Engineer: An exposed tryptophan sits just ahead of the active-site cysteines of bacterial thioredoxin, our target. The binder is an 85-residue miniprotein.

Target sequence: MAKEFTDSEMDNLLAQESLIVIDFWAEWCGPCKKLSPVIDELAEEYDGVVDIRKCDVEENVEVASKFGVMAIPTIVLVKGGKEITRRTGTIKKDQLKSLIEENK

Starting binder: GPKVKVTPEYVKEDGQPYVRISVEMNKKADEEEVEEKLDVDNEEIRESFAKVIEEILSQDDDDEDEIKEVYFRFPGDVDEDELLQ

Folding the sequences together gives this model.
């Protein structure tokens, strides 16, 4: 199960130097909920290597605003406190895994 | 020629209006034909929509036949009547 990325934890999480993957989602977003098990699988596969998290945009408005997320699902990769890339819209597990491997 | 088709769809779920964007890419071609325009009266919404479309079209994606689905949430208060006009 992927951990959450929340407004209250944002400053601490962004202080990390290693790769963080953020899945922006909402309960009203069907494609987001279909992507959720893929995110959970990758979080388990990358446990201890890449920090993979989910961010509910309805609960965490400050995080969503910080990254300028206007459409979901959106996957944002952060390294050294900076966004290095993102993917907007549906994505398959293999594509997301390749993206993670290129940037870890 | 390549075809990029953008189909906006106005959806309401649990009292929350949003726009679903479907982007279909034709793998057999190597050129874009025309970006679909979203016909709304709000310039800020049009700019936000165009930015999301540009992000999707610029993504390195080996599966060009797959329809990319994204749900766009309009910033600020959303007027359902304006979304459906």
């Amino acid at each position: 199960m992927a951990k959450e990325f929340t407004d209250s934890e944002m400053d601490n999480l962004l202080a990390q130097e290693s790769l963080i993957v953020i899945d922006f989602w909402a309960e009203w977003c069907g494609p987001c909920k279909k992507l959720s098990p893929v995110i959970d699988e990758l979080a388990e596969e990358y446990d201890g290597v890449v920090d993979i998290r989910k961010c509910d945009v309805e609960e965490n408005v400050e995080v969503a605003s910080k990254f300028g997320v206007m459409a979901i699902p959106t996957i944002v990769l952060v390294k050294g406190g900076k966004e290095i890339t993102r993917r907007t819209g549906t994505i398959k597990k293999d594509q997301l895994k390749s993206l993670i491997e290129e940037n870890k | 020629g390549p075809k990029v088709k953008v189909t906006p769809e106005y959806v309401k779920e649990d009292g929350q209006p949003y726009v679903r964007i479907s982007v279909e890419m034709n793998k057999k071609a190597d050129e874009e034909e025309v970006e679909e325009k979203l016909d709304v009266d709000n310039e800020e919404i049009r700019e936000s929509f165009a930015k999301v479309i540009e992000e999707i079209l610029s993504q390195d994606d080996d599966d060009e036949d797959e329809i990319k689905e994204v749900y766009f949430r309009f910033p600020g208060d959303v007027d359902e009547d304006e979304l459906l006009q």

How do they meet?

Analyst: Every structure here is computed, and every verdict on binding is a prediction drawn from a modeled interface, with nothing measured. That tryptophan, the target's W28, touches binder E13, Y18, Y71 and R73. The binder's third strand makes backbone hydrogen bonds with target M70, I72 and T90, while its second helix lies against target M70, A71 and T88.

Engineer: Each trial mutates the working design, initially this starting binder. What comes of E55Q in the second helix with V70E in the third strand?

Analyst: Predicted binding is reduced, and the pair is dropped. Binder E55 hydrogen-bonds to target T88, and binder V70 rests on target A71 and T88. The variant cannot be placed reliably, but burying a charge where valine sat is a plausible cost.

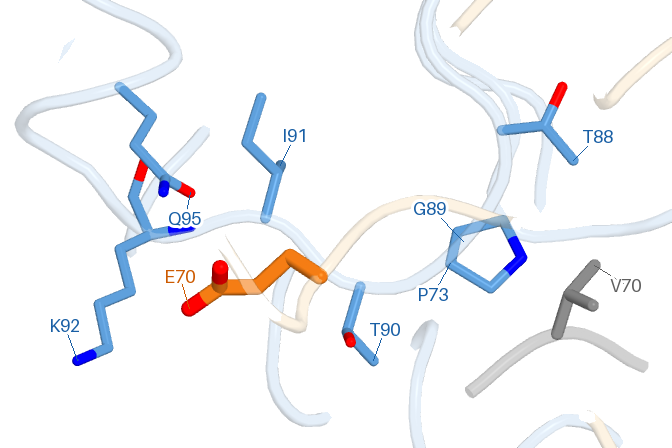
V70E, with the variant overlaid on the earlier pose near target T88, G89 and T90, showing the old side chain in gray, the new in orange and target residues in blue. Here and below, any dashes link polar atoms that lie close in one sampled model; a bond that most other predictions lack is treated as absent in the text.

Engineer: And D60R, in the loop after that helix, with F72H in the third strand?

Analyst: The calculation disfavors them. Binder D60 has no lasting target contact, whereas F72 covers target M70 and A71. Polar histidine may suit that greasy patch poorly, though the variant's pose is too uncertain to tell.

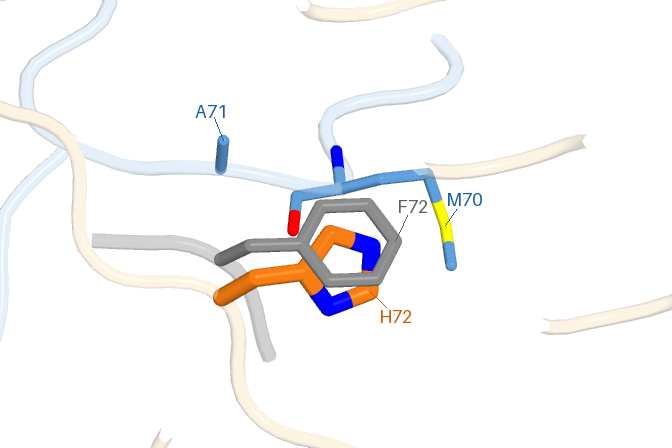
F72H beside target M70 and A71.

Engineer: What about D63S and E66Q in that loop, plus E69M in the third strand?

Analyst: Computed binding goes down, so the starting binder stays. Binder D63 forms a salt bridge with target K92, E66 grazes the same area, and E69 pairs its backbone with target T90. No dependable pose emerges, but removing acidic groups near a lysine could weaken the attraction.

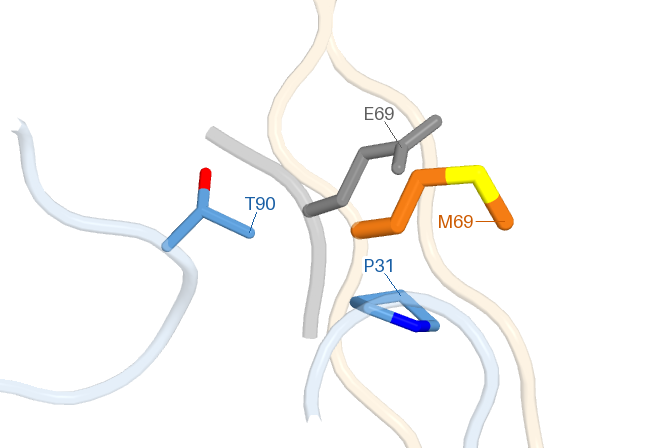
E69M with target P31 and T90.

Engineer: Suppose the third strand takes Y71M and F72M.

Analyst: This variant is predicted to bind far more tightly and becomes the working design. Like the tyrosine, binder M71 touches target W28, C29 and P31 and bonds to the backbone of I72. Binder M72 keeps target A71 but leaves M70. Binder E55 gains packing on target T88, while R73 loses its backbone bond to target M70. Flexible methionines may fit this surface better than rigid rings, though neither can be credited alone.

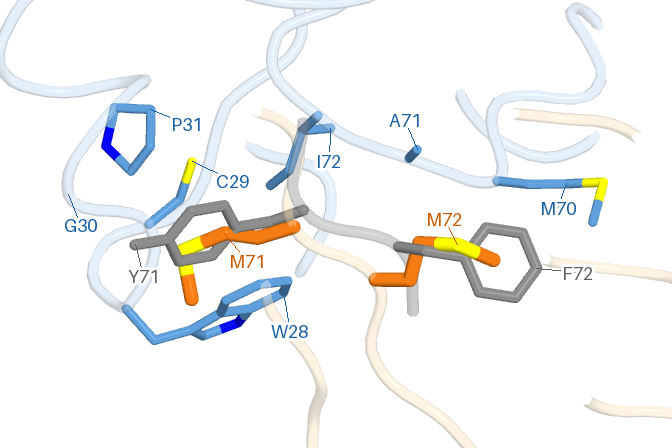
Y71M and F72M against target W28, C29, P31, M70, A71 and I72.

Engineer: How do Q59W and D60E fare, in the loop after the second helix?

Analyst: They underperform in silico and are set aside. Binder Q59 lies against target R87 and T88, hydrogen-bonding to the latter's backbone. Tryptophan touches target R87 and I91 but gives up that bond, which its bulk may not repay. Binder position 60 also loses a faint contact with target R87.

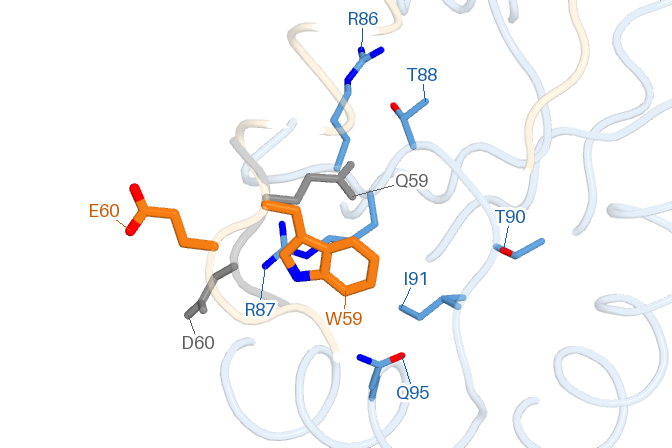
Q59W and D60E near target R87, T88, I91 and Q95.

Engineer: What happens with S48P in the second helix and K68D in the third strand?

Analyst: The pair is predicted to bind more weakly and is not kept. Binder P48 and V52 gain packing on target M70, and D68 trades lysine's hydrogen bond to the target T90 backbone for a salt bridge with target R87. Those gains leave the result unexplained, although proline can strain a helix.

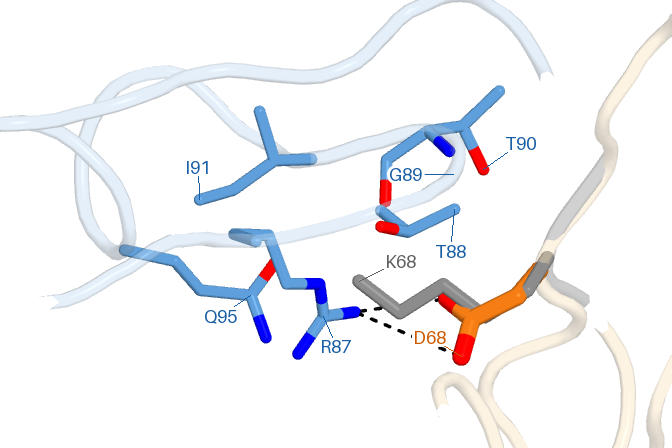
K68D near target R87, G89 and T90.

Engineer: And Y18G in the second strand, together with M71L?

Analyst: Predicted binding falls, so both are discarded. Binder L71 keeps the methionine's contacts, but G18 no longer reaches target W28, which binder D14 and Q16 now touch. Binder E55 also loses packing on target T88, and I67 a bond to target T90. Taking an aromatic partner from the tryptophan may be the cost, though leucine's shape could contribute.

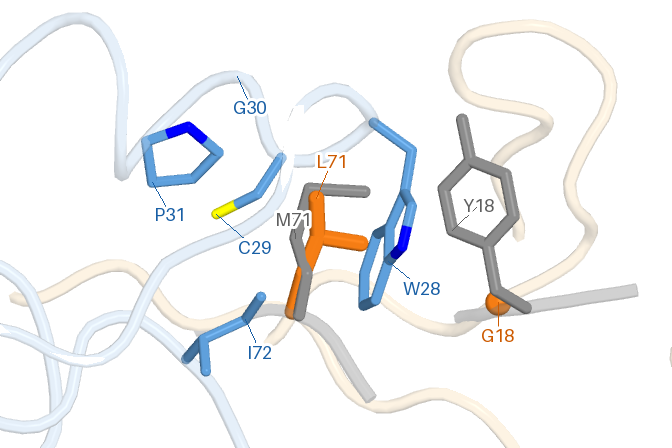
M71L and Y18G around target W28, C29, P31 and I72.

Engineer: What if those same strands carry Y18H and V70N?

Analyst: The calculation strongly disfavors that, and the working design stands. Binder Y18 against target W28, and V70 against target A71 and T88, both give way to more polar residues. The pose is unreliable, but as with V70E, I suspect position 70 needs a nonpolar side chain.

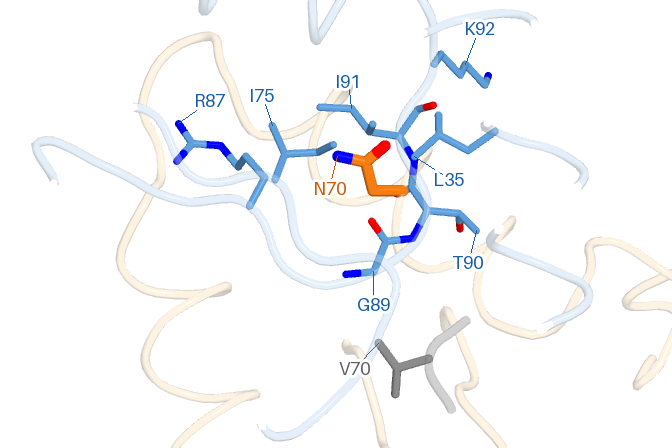
V70N, with the variant overlaid on the earlier pose near target R87, G89 and T90.

Engineer: What do two loop mutations, D30T and D65E, do?

Analyst: Computed binding goes up sharply, and both enter the working design. Neither position holds a steady target contact before or after. Elsewhere, binder E55 gains packing on target R86 and V70 on target G89, while I67 loses its backbone bond to target T90. The binder may settle differently, but the contacts do not explain so large a gain.

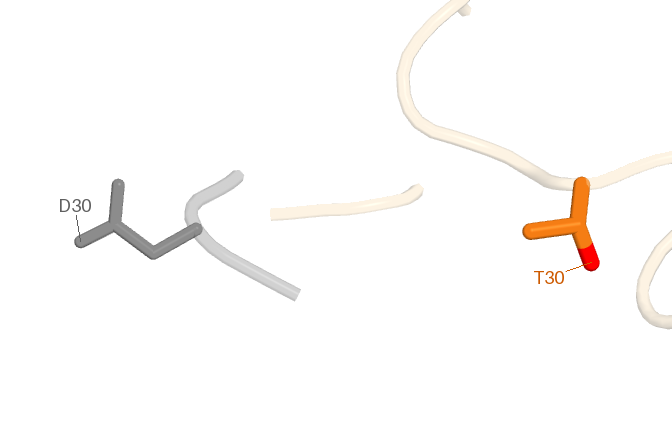
D30T, with the old binder overlaid on the new pose and no target residue close enough to draw.

Engineer: How about R20D in the second strand, with S48I and K68I?

Analyst: Together they outperform in silico and are carried forward. Binder I48 rests on target M70, which serine only grazed. Binder I68 swaps lysine's bond to the target T90 backbone for packing on G89. Meanwhile, binder position 20 largely withdraws from target W28, and R73 loses its salt bridge with target E58. Nonpolar cover for a methionine and an exposed glycine plausibly outweighs those losses, though no mutation is isolated.

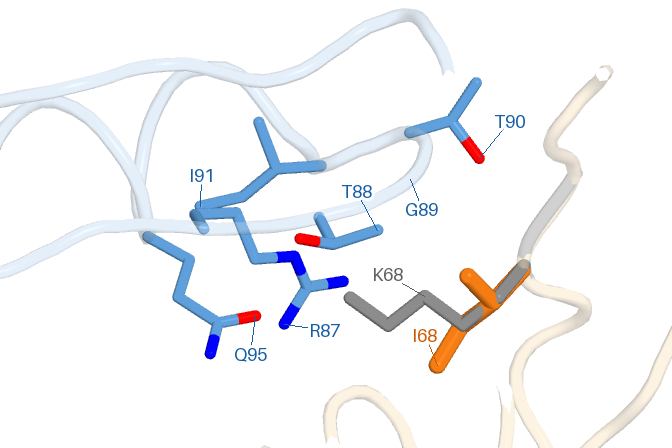
K68I beside target T88, G89 and T90.

Engineer: Consider D62E in the loop, with E69P and R73F in the third strand.

Analyst: Predicted binding is greatly reduced, so none is kept. Binder E69 makes a salt bridge with target K34 and backbone bonds with T90. Proline, lacking both charge and an amide hydrogen, loses these, which may be the main cost. Binder F73 extends from target W28 to V57 and V69 through I72, yet binder M72 loses target A71, and position 62 its slight touch on target Q95.

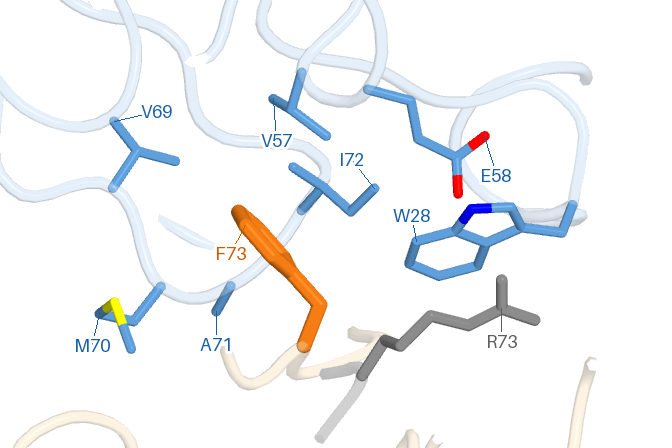
R73F among target W28, V57, V69, M70, A71 and I72.

Engineer: What follows from I56V in the second helix, with D60E?

Analyst: Predicted binding is essentially unchanged, and the working design stays. The smaller valine still meets target T88, though binder V70 loses target I72. Binder position 60 now bonds to target Q95 through its own backbone, which glutamate does just as aspartate does.

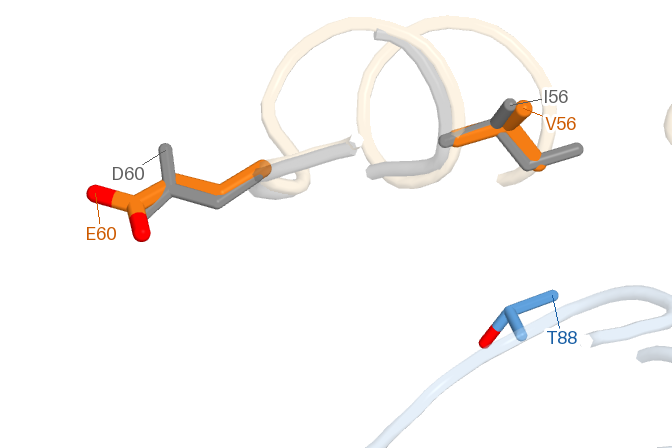
D60E and I56V with target T88.

Engineer: And D60E alongside E33Q in the first helix and N42H in a loop?

Analyst: The calculation shows no real preference, so they are left out. Binder positions 33 and 42 stay clear of the target, and E60 again preserves the bond to target Q95. Either acidic side chain seems acceptable there.

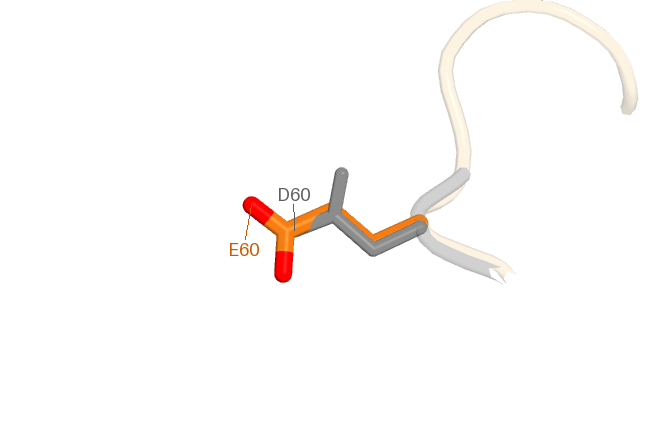
D60E, with no target residue near enough to draw.

Engineer: What of T7I in the first strand and K51R in the second helix?

Analyst: Computed binding holds about level, and neither is adopted. Neither binder position engages the target steadily in either form, so the new side chains appear to have little to act on.

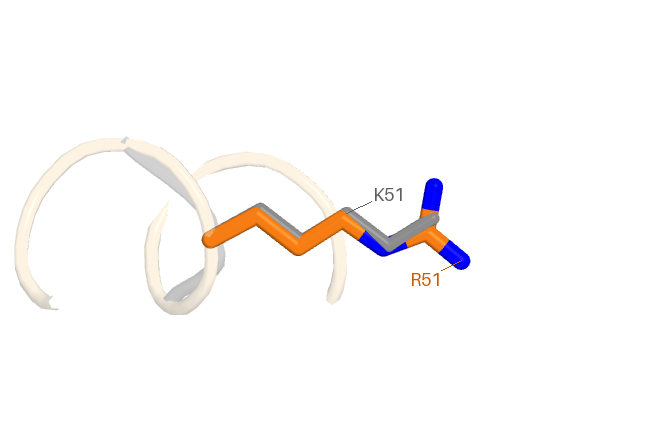
K51R, with no target residue within drawing range.

Engineer: How does I56V do when paired with S22L in the second strand?

Analyst: It performs about the same in silico, leaving the working design as it is. Binder L22 reaches target P31, which serine did not. Binder V56 keeps target T88, and V70 again loses target I72. An added nonpolar contact need not bring a predicted gain.

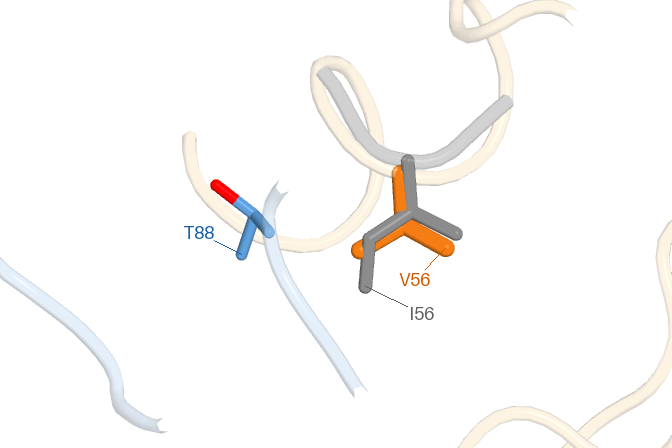
I56V beside target T88.

Engineer: What about M71P and R73V in the third strand?

Analyst: They are predicted to bind far more weakly and are dropped. Binder P71 keeps target C29, P31 and the backbone bond with I72, but loses W28. Binder V73 touches target W28 and I72 and gains a backbone bond with target M70, while binder V70 loses target A71 and I72. Proline may be too short to reach the tryptophan and may distort the strand.

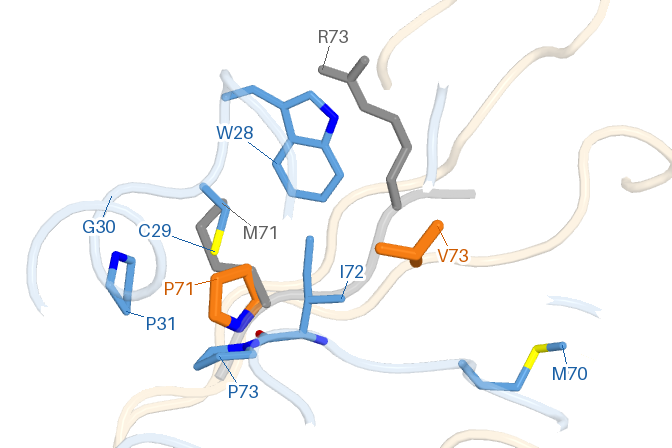
M71P and R73V near target W28, C29, P31, M70 and I72.

Engineer: And V78E in a loop, with L84V in the third helix?

Analyst: Predicted binding hardly moves, so they are not retained. Both binder positions lack steady target contact before and after, which fits the indifference to added charge and reduced size.

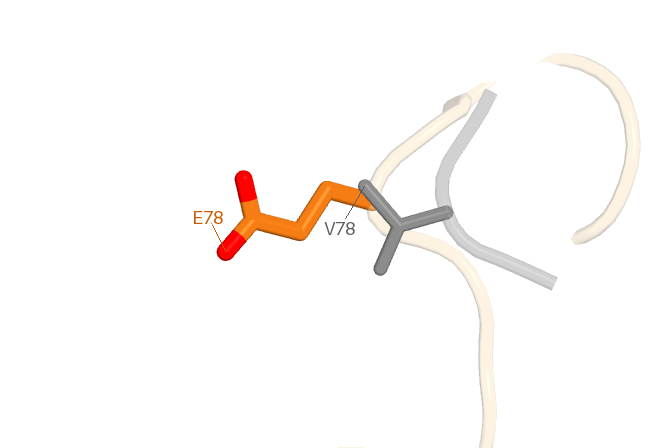
V78E, with no target residue close enough to show.

Engineer: What happens with Q16E in the second strand, plus the reversions I68K and M71Y?

Analyst: The calculation disfavors the set, and it is left behind. Binder position 16 stays off the target. Binder K68 regains its bond to the target T90 backbone but gives up G89, Y71 touches the same residues as methionine, and E66 gains a hydrogen bond to target Q95. This supports isoleucine at 68, methionine at 71, or both, without separating them.

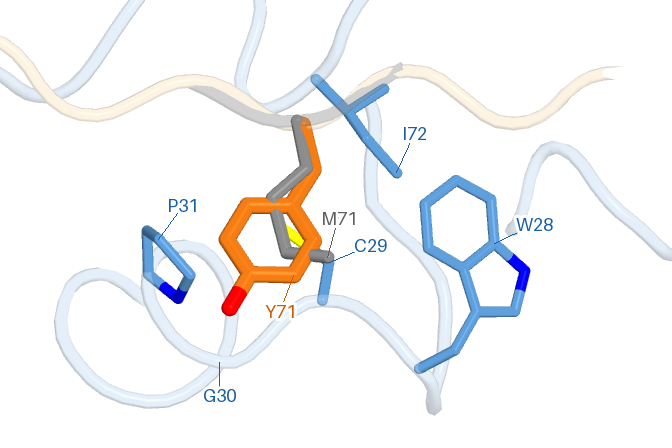
M71Y against target W28, C29, P31 and I72.

Engineer: Which design comes out best overall?

Analyst: The one carrying R20D, D30T, S48I, D65E, K68I, Y71M and F72M. It is predicted to bind far more tightly than the start, with a confidently modeled interface.

Final binder: GPKVKVTPEYVKEDGQPYVDISVEMNKKATEEEVEEKLDVDNEEIREIFAKVIEEILSQDDDDEEEIIEVMMRFPGDVDEDELLQ

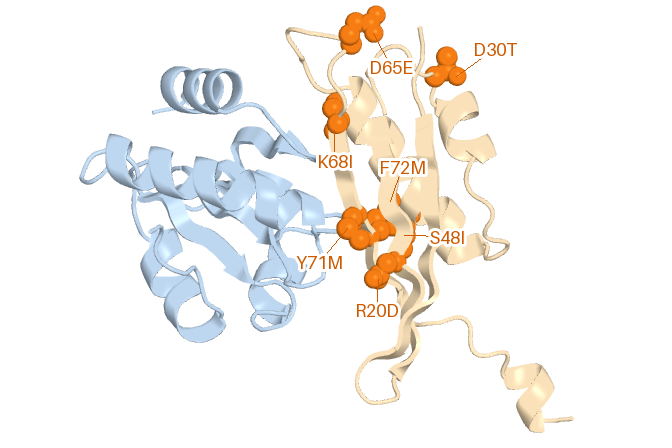
The whole final complex, with the target pale blue, the binder pale orange and side chains that differ from the start as orange spheres.

Engineer: So what does this target want from a binder?

Analyst: The predictions favor a strand that bonds to the backbones of target I72 and T90 and carries nonpolar side chains. On the binder, that means methionine at 71 against target W28, C29 and P31, methionine at 72 on target A71, valine at 70 against target A71, I72 and G89, and isoleucine at 68 over target G89. From the helix, binder I48 covers target M70, V52 meets target A71, and either isoleucine or valine at 56 serves target T88.

Around that core, the favored design is polar. Binder E69, E55 and D61 pair with target K34, R86 and R87 respectively, and Q59 bonds to the target T88 backbone. The loop mutations D30T and D65E are favored together for reasons the contacts leave open.

The calculations argue against proline at binder 48, 69 or 71, polar residues at 70 or 72, tryptophan at 59, and replacing Y18. Each was tried alongside other mutations, so these cautions remain inferences.